Target, the N-acetyltransferase GCN5 from Rhizobium (possibly a single domain of it): MLVANWSGVPAGCIGFNAFDAQAGEIHKFYVDPAFRGRRIGHALMAAALDAIRQAAHRTALAHTTIYMAQAVALYEAFAFRRCEPFRTVPEEVRHTEIFLSRSI

Starting design, an 87-residue minibinder: MKLKLRKSKTKNPLAEVLRAQGPNAEIKFRIPLPDGTVLEIRISANGGKAFQYDAKGRRIKTKKKLPKYIIRQALKRVNYPPDNWKN

Computed backbone of the complex, before any changes:
């Protein structure tokens, strides 16, 4: 679990955990909007993908909703691609739940 | 000097970042539901809350099962765009 400090101020975070032996899932990827334009998200994701590789996973997973603005574009910018669901979701939101993966 | 990555002080790095933004910091998003209502989720350092509104924007009683799921997933999967995405 990582926090990005900008000049001593916590400005963003990223986490991951093992989904299974082959895959790690990204969690809690957030950057404070006030710290936009400083490549904090890029640094956090690069560090998380490196940590997933060091844990011997071959795949990184992400699960988001289309209504978290720009979340899909965020993951696609880091070479994630949409994939088949890797968990069950409630029917009411099935069409808006987005699953993504990339190789490590 | 400006950007430093470190390990989280706790198992909840999101709460750490949100606390640094101030006591009223929240992440908010809305999900239009098939029945025409809107589910609003608010995430703070202390957890998540859900609110539901009708088509006229009036608050209505929230169905318990769906908001619990959405809050759990949001607390796990908060995602924001890369800082350099739009400049």

The binder's first strand paired with the target's N-terminal strand, and its first helix lay against target Pro10 to Cys13 and Tyr30. Its second strand met target Tyr67 and Met68, while its second helix and tail ran past target Val89 to Glu97, His27 to Phe29, and the helix around Leu74. All structures were computer models, and all effects on binding were predicted from them rather than measured.

Trial 1 made K11Q and P82Y in the starting design, the initial running best. Binder Lys11 had grazed target Lys28, and Pro82 had packed against target Leu74. The predicted outcome was essentially no change in affinity. Both new side chains only brushed the target, and binder Tyr80 and Pro81 lost their packing on target Tyr30 and Gln70, apparently at little cost. Neither mutation was kept.

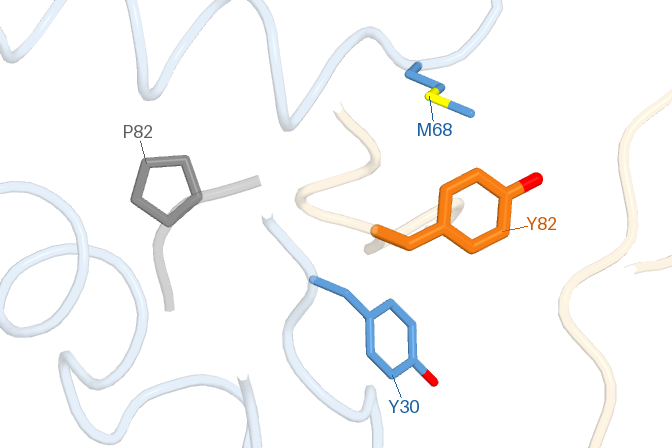
P82Y near target Tyr30 and Met68, with the old side chain in gray (overlaid on the new pose), the new one in orange and target residues in blue. The close-ups each come from a single predicted structure, whose polar contacts are dashed; a bond that most other predictions lack is treated as absent in the text.

Trial 2 made Q21K and N79H. Binder Gln21 had hydrogen-bonded to target Tyr30 and touched Asp32, and Asn79 had hydrogen-bonded to target Phe29 and Tyr75. With the running best as the baseline, the pair left predicted affinity about level. Lys21 formed a salt bridge with target Asp32, while His79 made only glancing contacts. The new charge pair may have offset the lost hydrogen bonds. Neither mutation was kept.

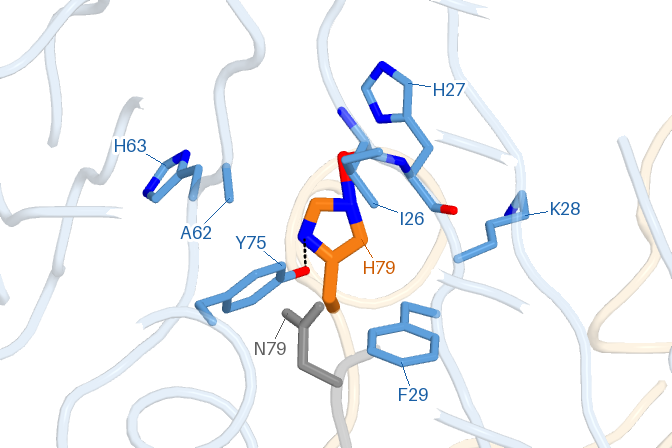
N79H among target residues including Phe29, His63 and Tyr75.

Trial 3 made Y69S and W85Y. Binder Tyr69 had packed on target Val89 and Pro90 and hydrogen-bonded to Glu97, and Trp85 had rested on target Ala73 and Ala77. The binder's modelled hold was neither tighter nor looser. Ser69 just reached target Pro90, and Tyr85 shifted to target Gln70. Neither original ring seemed essential here, and the pair was dropped.

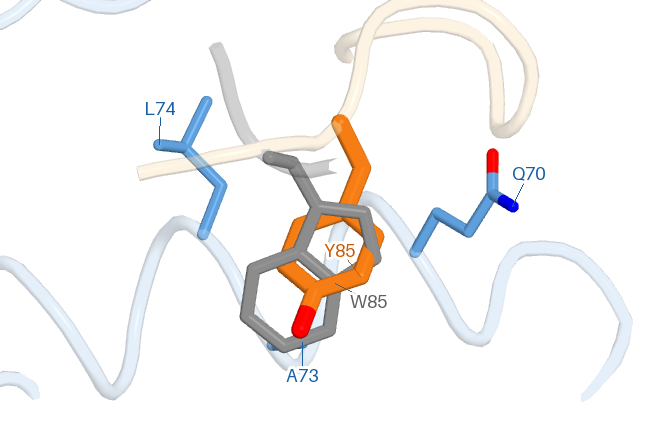
W85Y beside target Gln70, Ala73 and Leu74, with the old binder overlaid.

Trial 4 made K4Y and K86A. Binder Lys4 had paired through its backbone with target Asn5, and Lys86 had no lasting contact. The prediction was for about the same affinity. Tyr4 kept the backbone bond and added packing on target Asn5, while Ala86 stayed clear. Position 4 probably contributed mainly through its backbone. The running best stood.

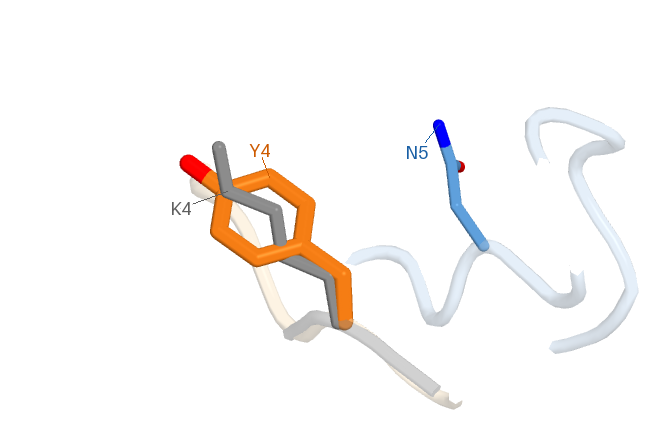
K4Y next to target Asn5.

Trial 5 made P13M and E16Q. Binder Pro13 had packed on target Met1, Cys13 and Lys28, and Glu16 had skimmed target Val3 and Pro10. Against the running best, the pair lowered predicted affinity. Gln16 touched as lightly as before. Met13 additionally reached target Leu2 and Val3, but binder Arg6 lost its side-chain contacts with target Asn5, and Ser8 its packing on target Met1. The longer side chain may have crowded the paired strands. Both mutations were discarded.

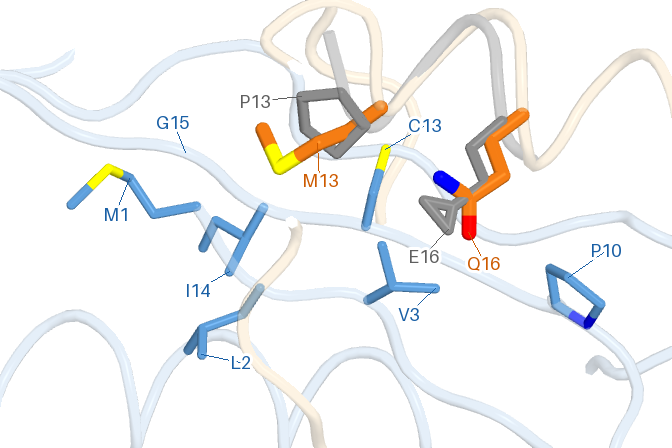
P13M and E16Q with target residues including Met1, Leu2, Val3, Pro10 and Cys13.

Trial 6 made K7H and L14V. Binder Lys7 had brushed target Met1 and Leu2, and Leu14 had packed on target Cys13 and Tyr30. The predicted grip on the target stayed much the same. His7 settled on target Leu2, Val14 traded target Tyr30 for Lys28, and a few contacts elsewhere lapsed. Gains and losses may have balanced, and neither mutation was kept.

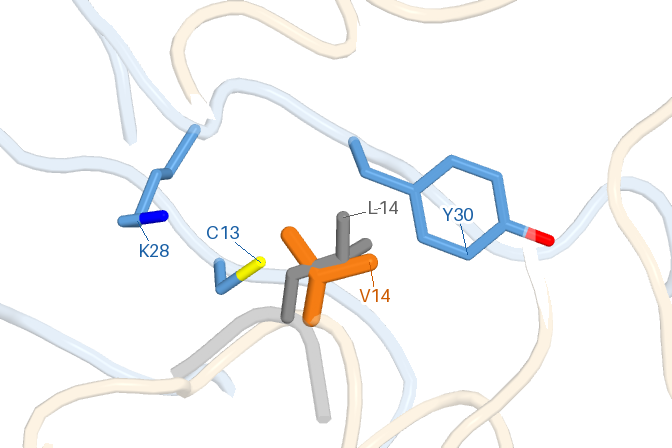
L14V with target Cys13, Lys28 and Tyr30.

Trial 7 made P13A and P34A. Binder Pro13 had sat against target Met1, Cys13 and Lys28, and Pro34 had grazed target Glu92. No real change in affinity was predicted. Ala13 still packed on target Met1 and Cys13, and Ala34 had no stable contact. A small side chain seemed sufficient at position 13 in this design. The running best stood.

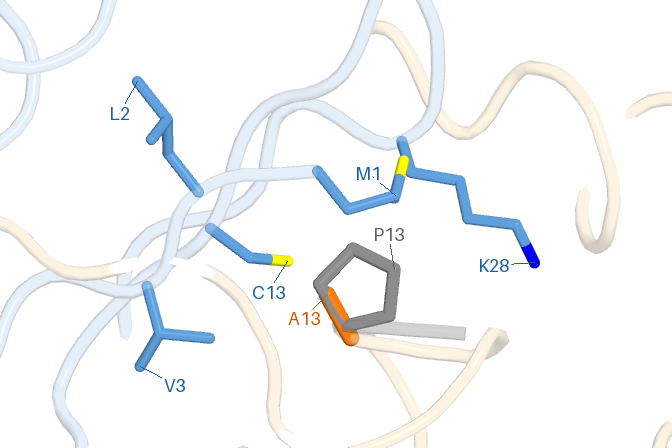
P13A with target residues including Met1, Cys13 and Lys28.

Trial 8 made I31H and W85F. Binder Ile31 had packed on target Tyr67, and Trp85 on target Ala73 and Ala77. Relative to the running best, the pair raised predicted affinity. His31 stayed on target Tyr67, while Phe85 had no consistent contact in this model. Binder Gln21 gained a hydrogen bond to target Asp32, and other packing shifted in both directions. These contacts did not explain the gain or single out either mutation. Both were carried into the new running best.

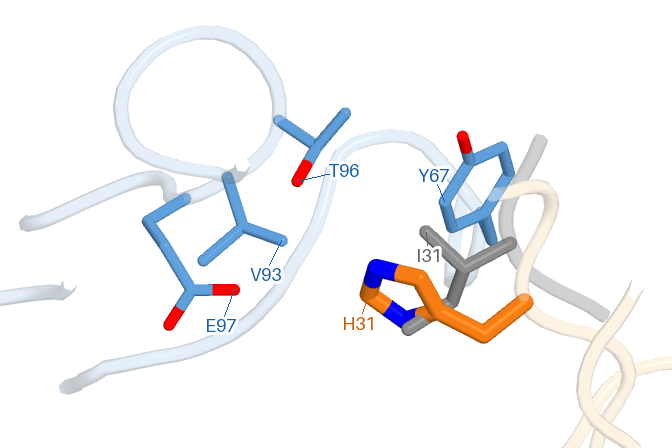
I31H with target Tyr67, Val93, Thr96 and Glu97.

Trial 9 made R77W and N79V. In the running best, binder Arg77 had hydrogen-bonded to target Lys28, Phe29 and His63 and formed a salt bridge with Glu97. Binder Asn79 had hydrogen-bonded to target Phe29, Thr64 and Tyr75 and touched Met68 and Ala71. The modelled hold became tighter. Trp77 packed on target Thr64, Thr65 and Glu97, and Val79 on target Ala71, Leu74 and Tyr75. Burying polar groups costs them their water, so nonpolar packing may have suited this area better, though neither mutation was tested alone. Both joined the running best.

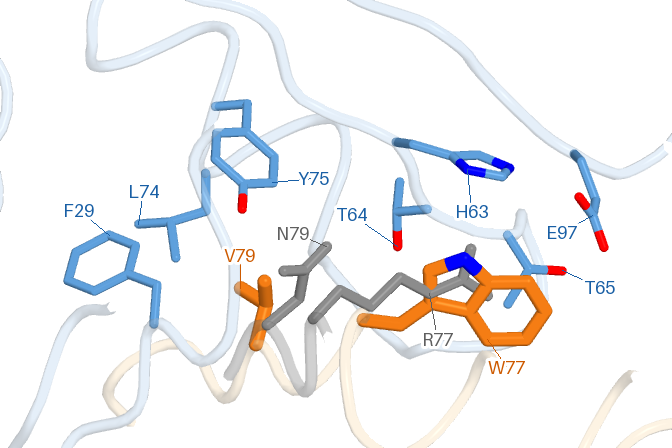
R77W and N79V with target residues including Thr64, Thr65, Leu74, Tyr75 and Glu97.

Trial 10 made S8A and P13A. Binder Ser8 had packed on target Met1 and bonded to its backbone, and Pro13 had touched target Met1, Cys13 and Lys28. The predicted result was a loss of affinity. Ala8 kept its contacts, and Ala13 lost only target Lys28, which explained little. Since P13A had been tolerated in trial 7, suspicion fell on the missing serine hydroxyl, but the background had changed too. Neither mutation was kept.

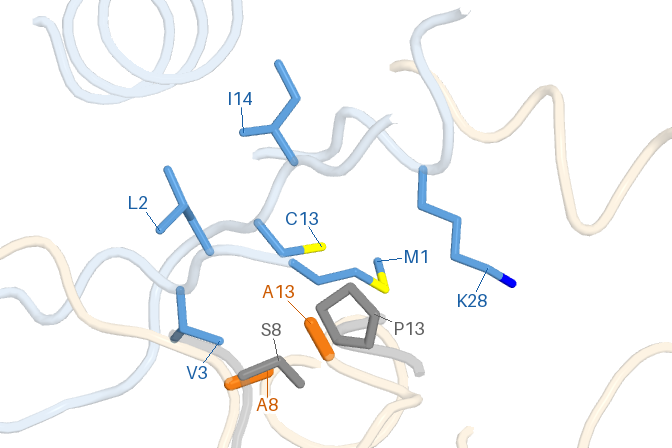
S8A and P13A with target residues including Met1, Cys13 and Lys28.

Trial 11 made K76E and P82H. Binder Lys76 had paired through its backbone with target Lys28, and Pro82 had lain loosely near target Arg36. Predicted affinity remained around the running best's baseline. Glu76 kept the backbone bond, adding a salt bridge with target Lys28 and a hydrogen bond to His27. His82 made only faint contacts, and binder Phe85 came off target Ala77. The charge pair may have added little in competition with water. Both mutations were dropped.

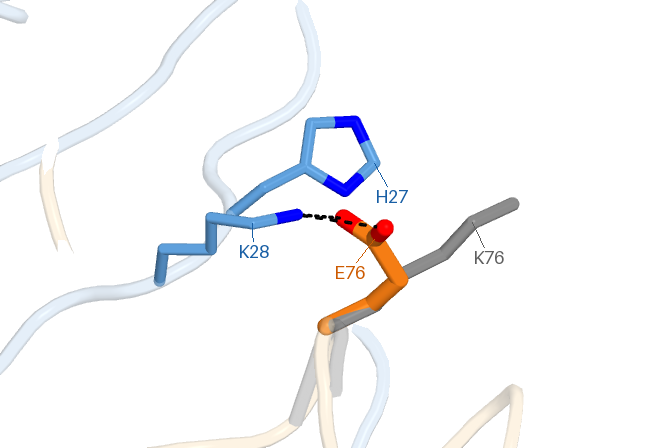
K76E with target His27 and Lys28.

Trial 12 made P34S and Y69H. Binder Pro34 had packed on target Glu92, and Tyr69 on target Val89, Pro90 and Glu97, with a hydrogen bond to the last. The hold was predicted to loosen. Ser34 hydrogen-bonded to the backbone of target Glu92, and His69 kept everything except the packing on Glu97. However, binder Lys76 and Val78 lost their backbone bonds to target Lys28 and Phe29. Both positions had tolerated other substitutions, so this shift was a likelier cause than the loss of either original side chain. The running best stood.

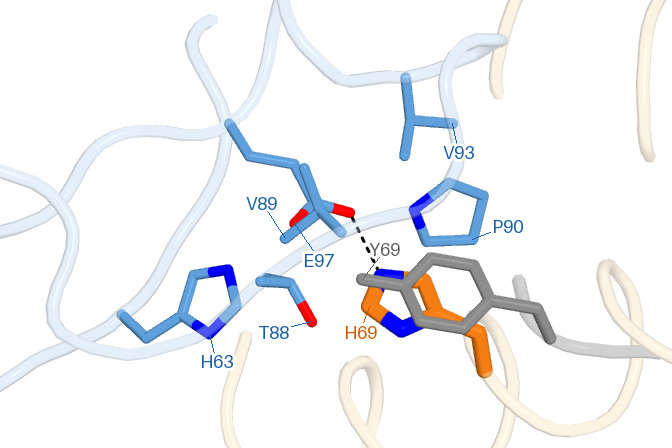
Y69H with target residues including Val89, Pro90 and Glu97.

Trial 13 made N12D and D83N. Binder Asn12 had grazed target Lys28, and Asp83 had formed a salt bridge with target Arg36. The prediction was for roughly unchanged affinity. Asp12 gained a salt bridge with target Lys28, while Asn83 gave up the one with Arg36. Either the two cancelled or neither mattered much. The pair was not kept.

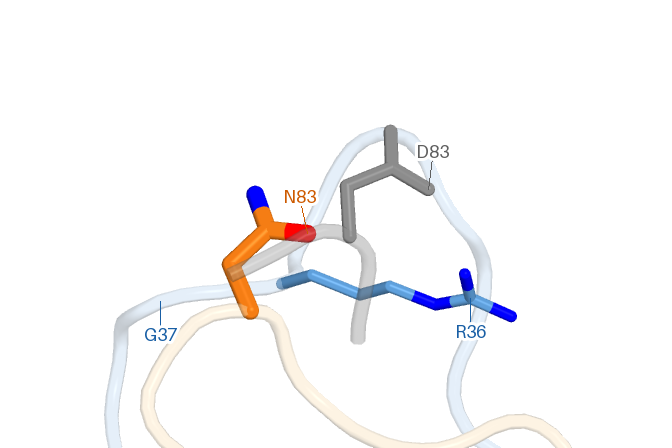
D83N with target Arg36 and Gly37.

Trial 14 made P32V and P81D. Binder Pro32 had packed on target Tyr67, and Pro81 had packed on target Gln70 and bonded through its backbone to Arg36. Compared with the running best, predicted affinity fell. Val32 only skimmed the target, Asp81 lost steady contact, and binder Lys76 lost its backbone bond to target Lys28. The rigid prolines may have held these segments in place, and both were retained.

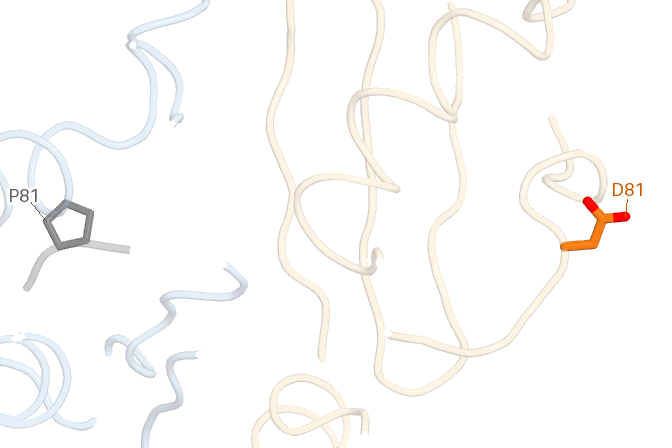
P81D with the old binder overlaid and no target residue close enough to draw.

Trial 15 made F29L and F85P. Binder Phe29 had packed on target Met68, and Phe85 by now lay on target Ala73, Leu74 and Ala77. The modelled grip weakened. Leu29 still met target Met68, Pro85 had no lasting contact, and the bond from binder Lys76 to target Lys28 lapsed again. Proline may have reshaped the tail, or leucine may have filled its space less well. Both mutations were discarded.

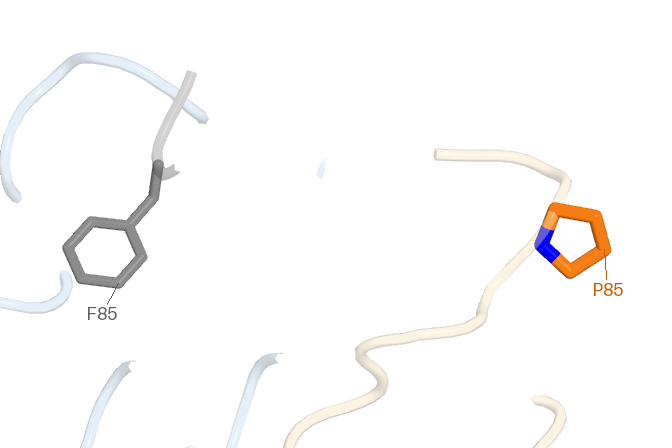
F85P with the old binder overlaid and no target residue near enough to show.

Trial 16 made K2L and L5Q. Binder Lys2 had packed on target Trp6 and paired with the backbone of Ser7, and Leu5 had packed on target Ala4, Ala43 and Leu44. A large loss of affinity was predicted. The variant could not be placed reliably on the target, so its contacts were unknown. A polar glutamine in that hydrophobic patch was the likelier cause, although K2L could not be excluded. Neither was kept.

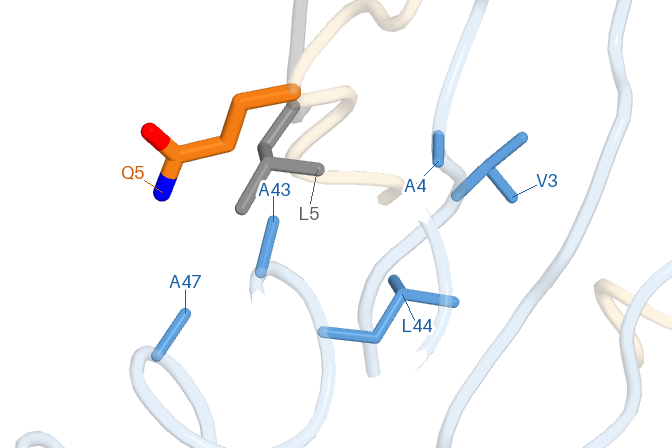
L5Q overlaid on the earlier design's pose, with target Val3, Ala4, Ala43, Leu44 and Ala47.

Trial 17 made Q21R and Y80K. Binder Gln21 had hydrogen-bonded to target Tyr30 and touched Asp32, and Tyr80 had packed on target Tyr30, Pro33 and Arg36. Predicted affinity dropped far below that of the running best. Arg21 formed a salt bridge with target Asp32, Lys80 made only fleeting contacts, and binder Leu18 came off target Tyr30. Lysine at position 21 had made the same bridge without a predicted penalty in trial 2, which pointed to Y80K, perhaps because it replaced a ring with a positive charge near target Arg36. Both mutations were dropped.

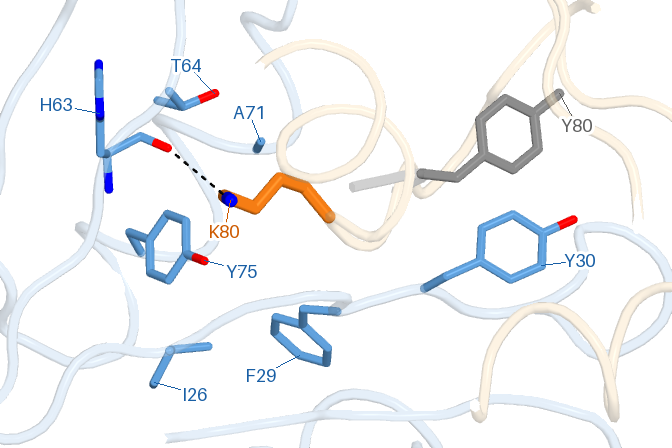
Y80K with the old binder overlaid and target residues including Phe29, Tyr30 and Tyr75.

The best design overall came from trial 9 and carried I31H, R77W, N79V and W85F. It had a confidently modelled interface and higher predicted affinity than the start.

Final design: MKLKLRKSKTKNPLAEVLRAQGPNAEIKFRHPLPDGTVLEIRISANGGKAFQYDAKGRRIKTKKKLPKYIIRQALKWVVYPPDNFKN

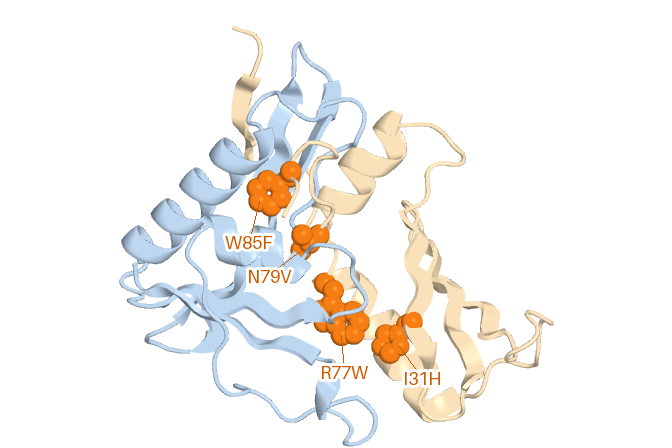
The whole final complex, with the target in pale blue, the binder in pale orange and side chains that differ from the start as orange spheres.

Because mutations came in pairs, conclusions about single positions remained inferences. The predictions favored a binder strand paired with the target's N-terminus, with hydrophobic Leu5 against target Ala4, Ala43 and Leu44, and Ser8 and a compact residue at position 13 beside target Met1. They favored aromatic Tyr80 over target Tyr30 and Pro33, bulky Trp77 on target Thr64 and Thr65, and small, nonpolar Val79 against target Ala71, Leu74 and Tyr75. Binder His31 with Phe85, the prolines at 32 and 81, and the backbone bonds to target Lys28 and Phe29 also appeared worth keeping. Added salt bridges brought no predicted gain. The changes to avoid, on these predictions, were above all a polar residue at binder position 5 or a positive charge at 80, followed by a long side chain at 13 or proline at 85.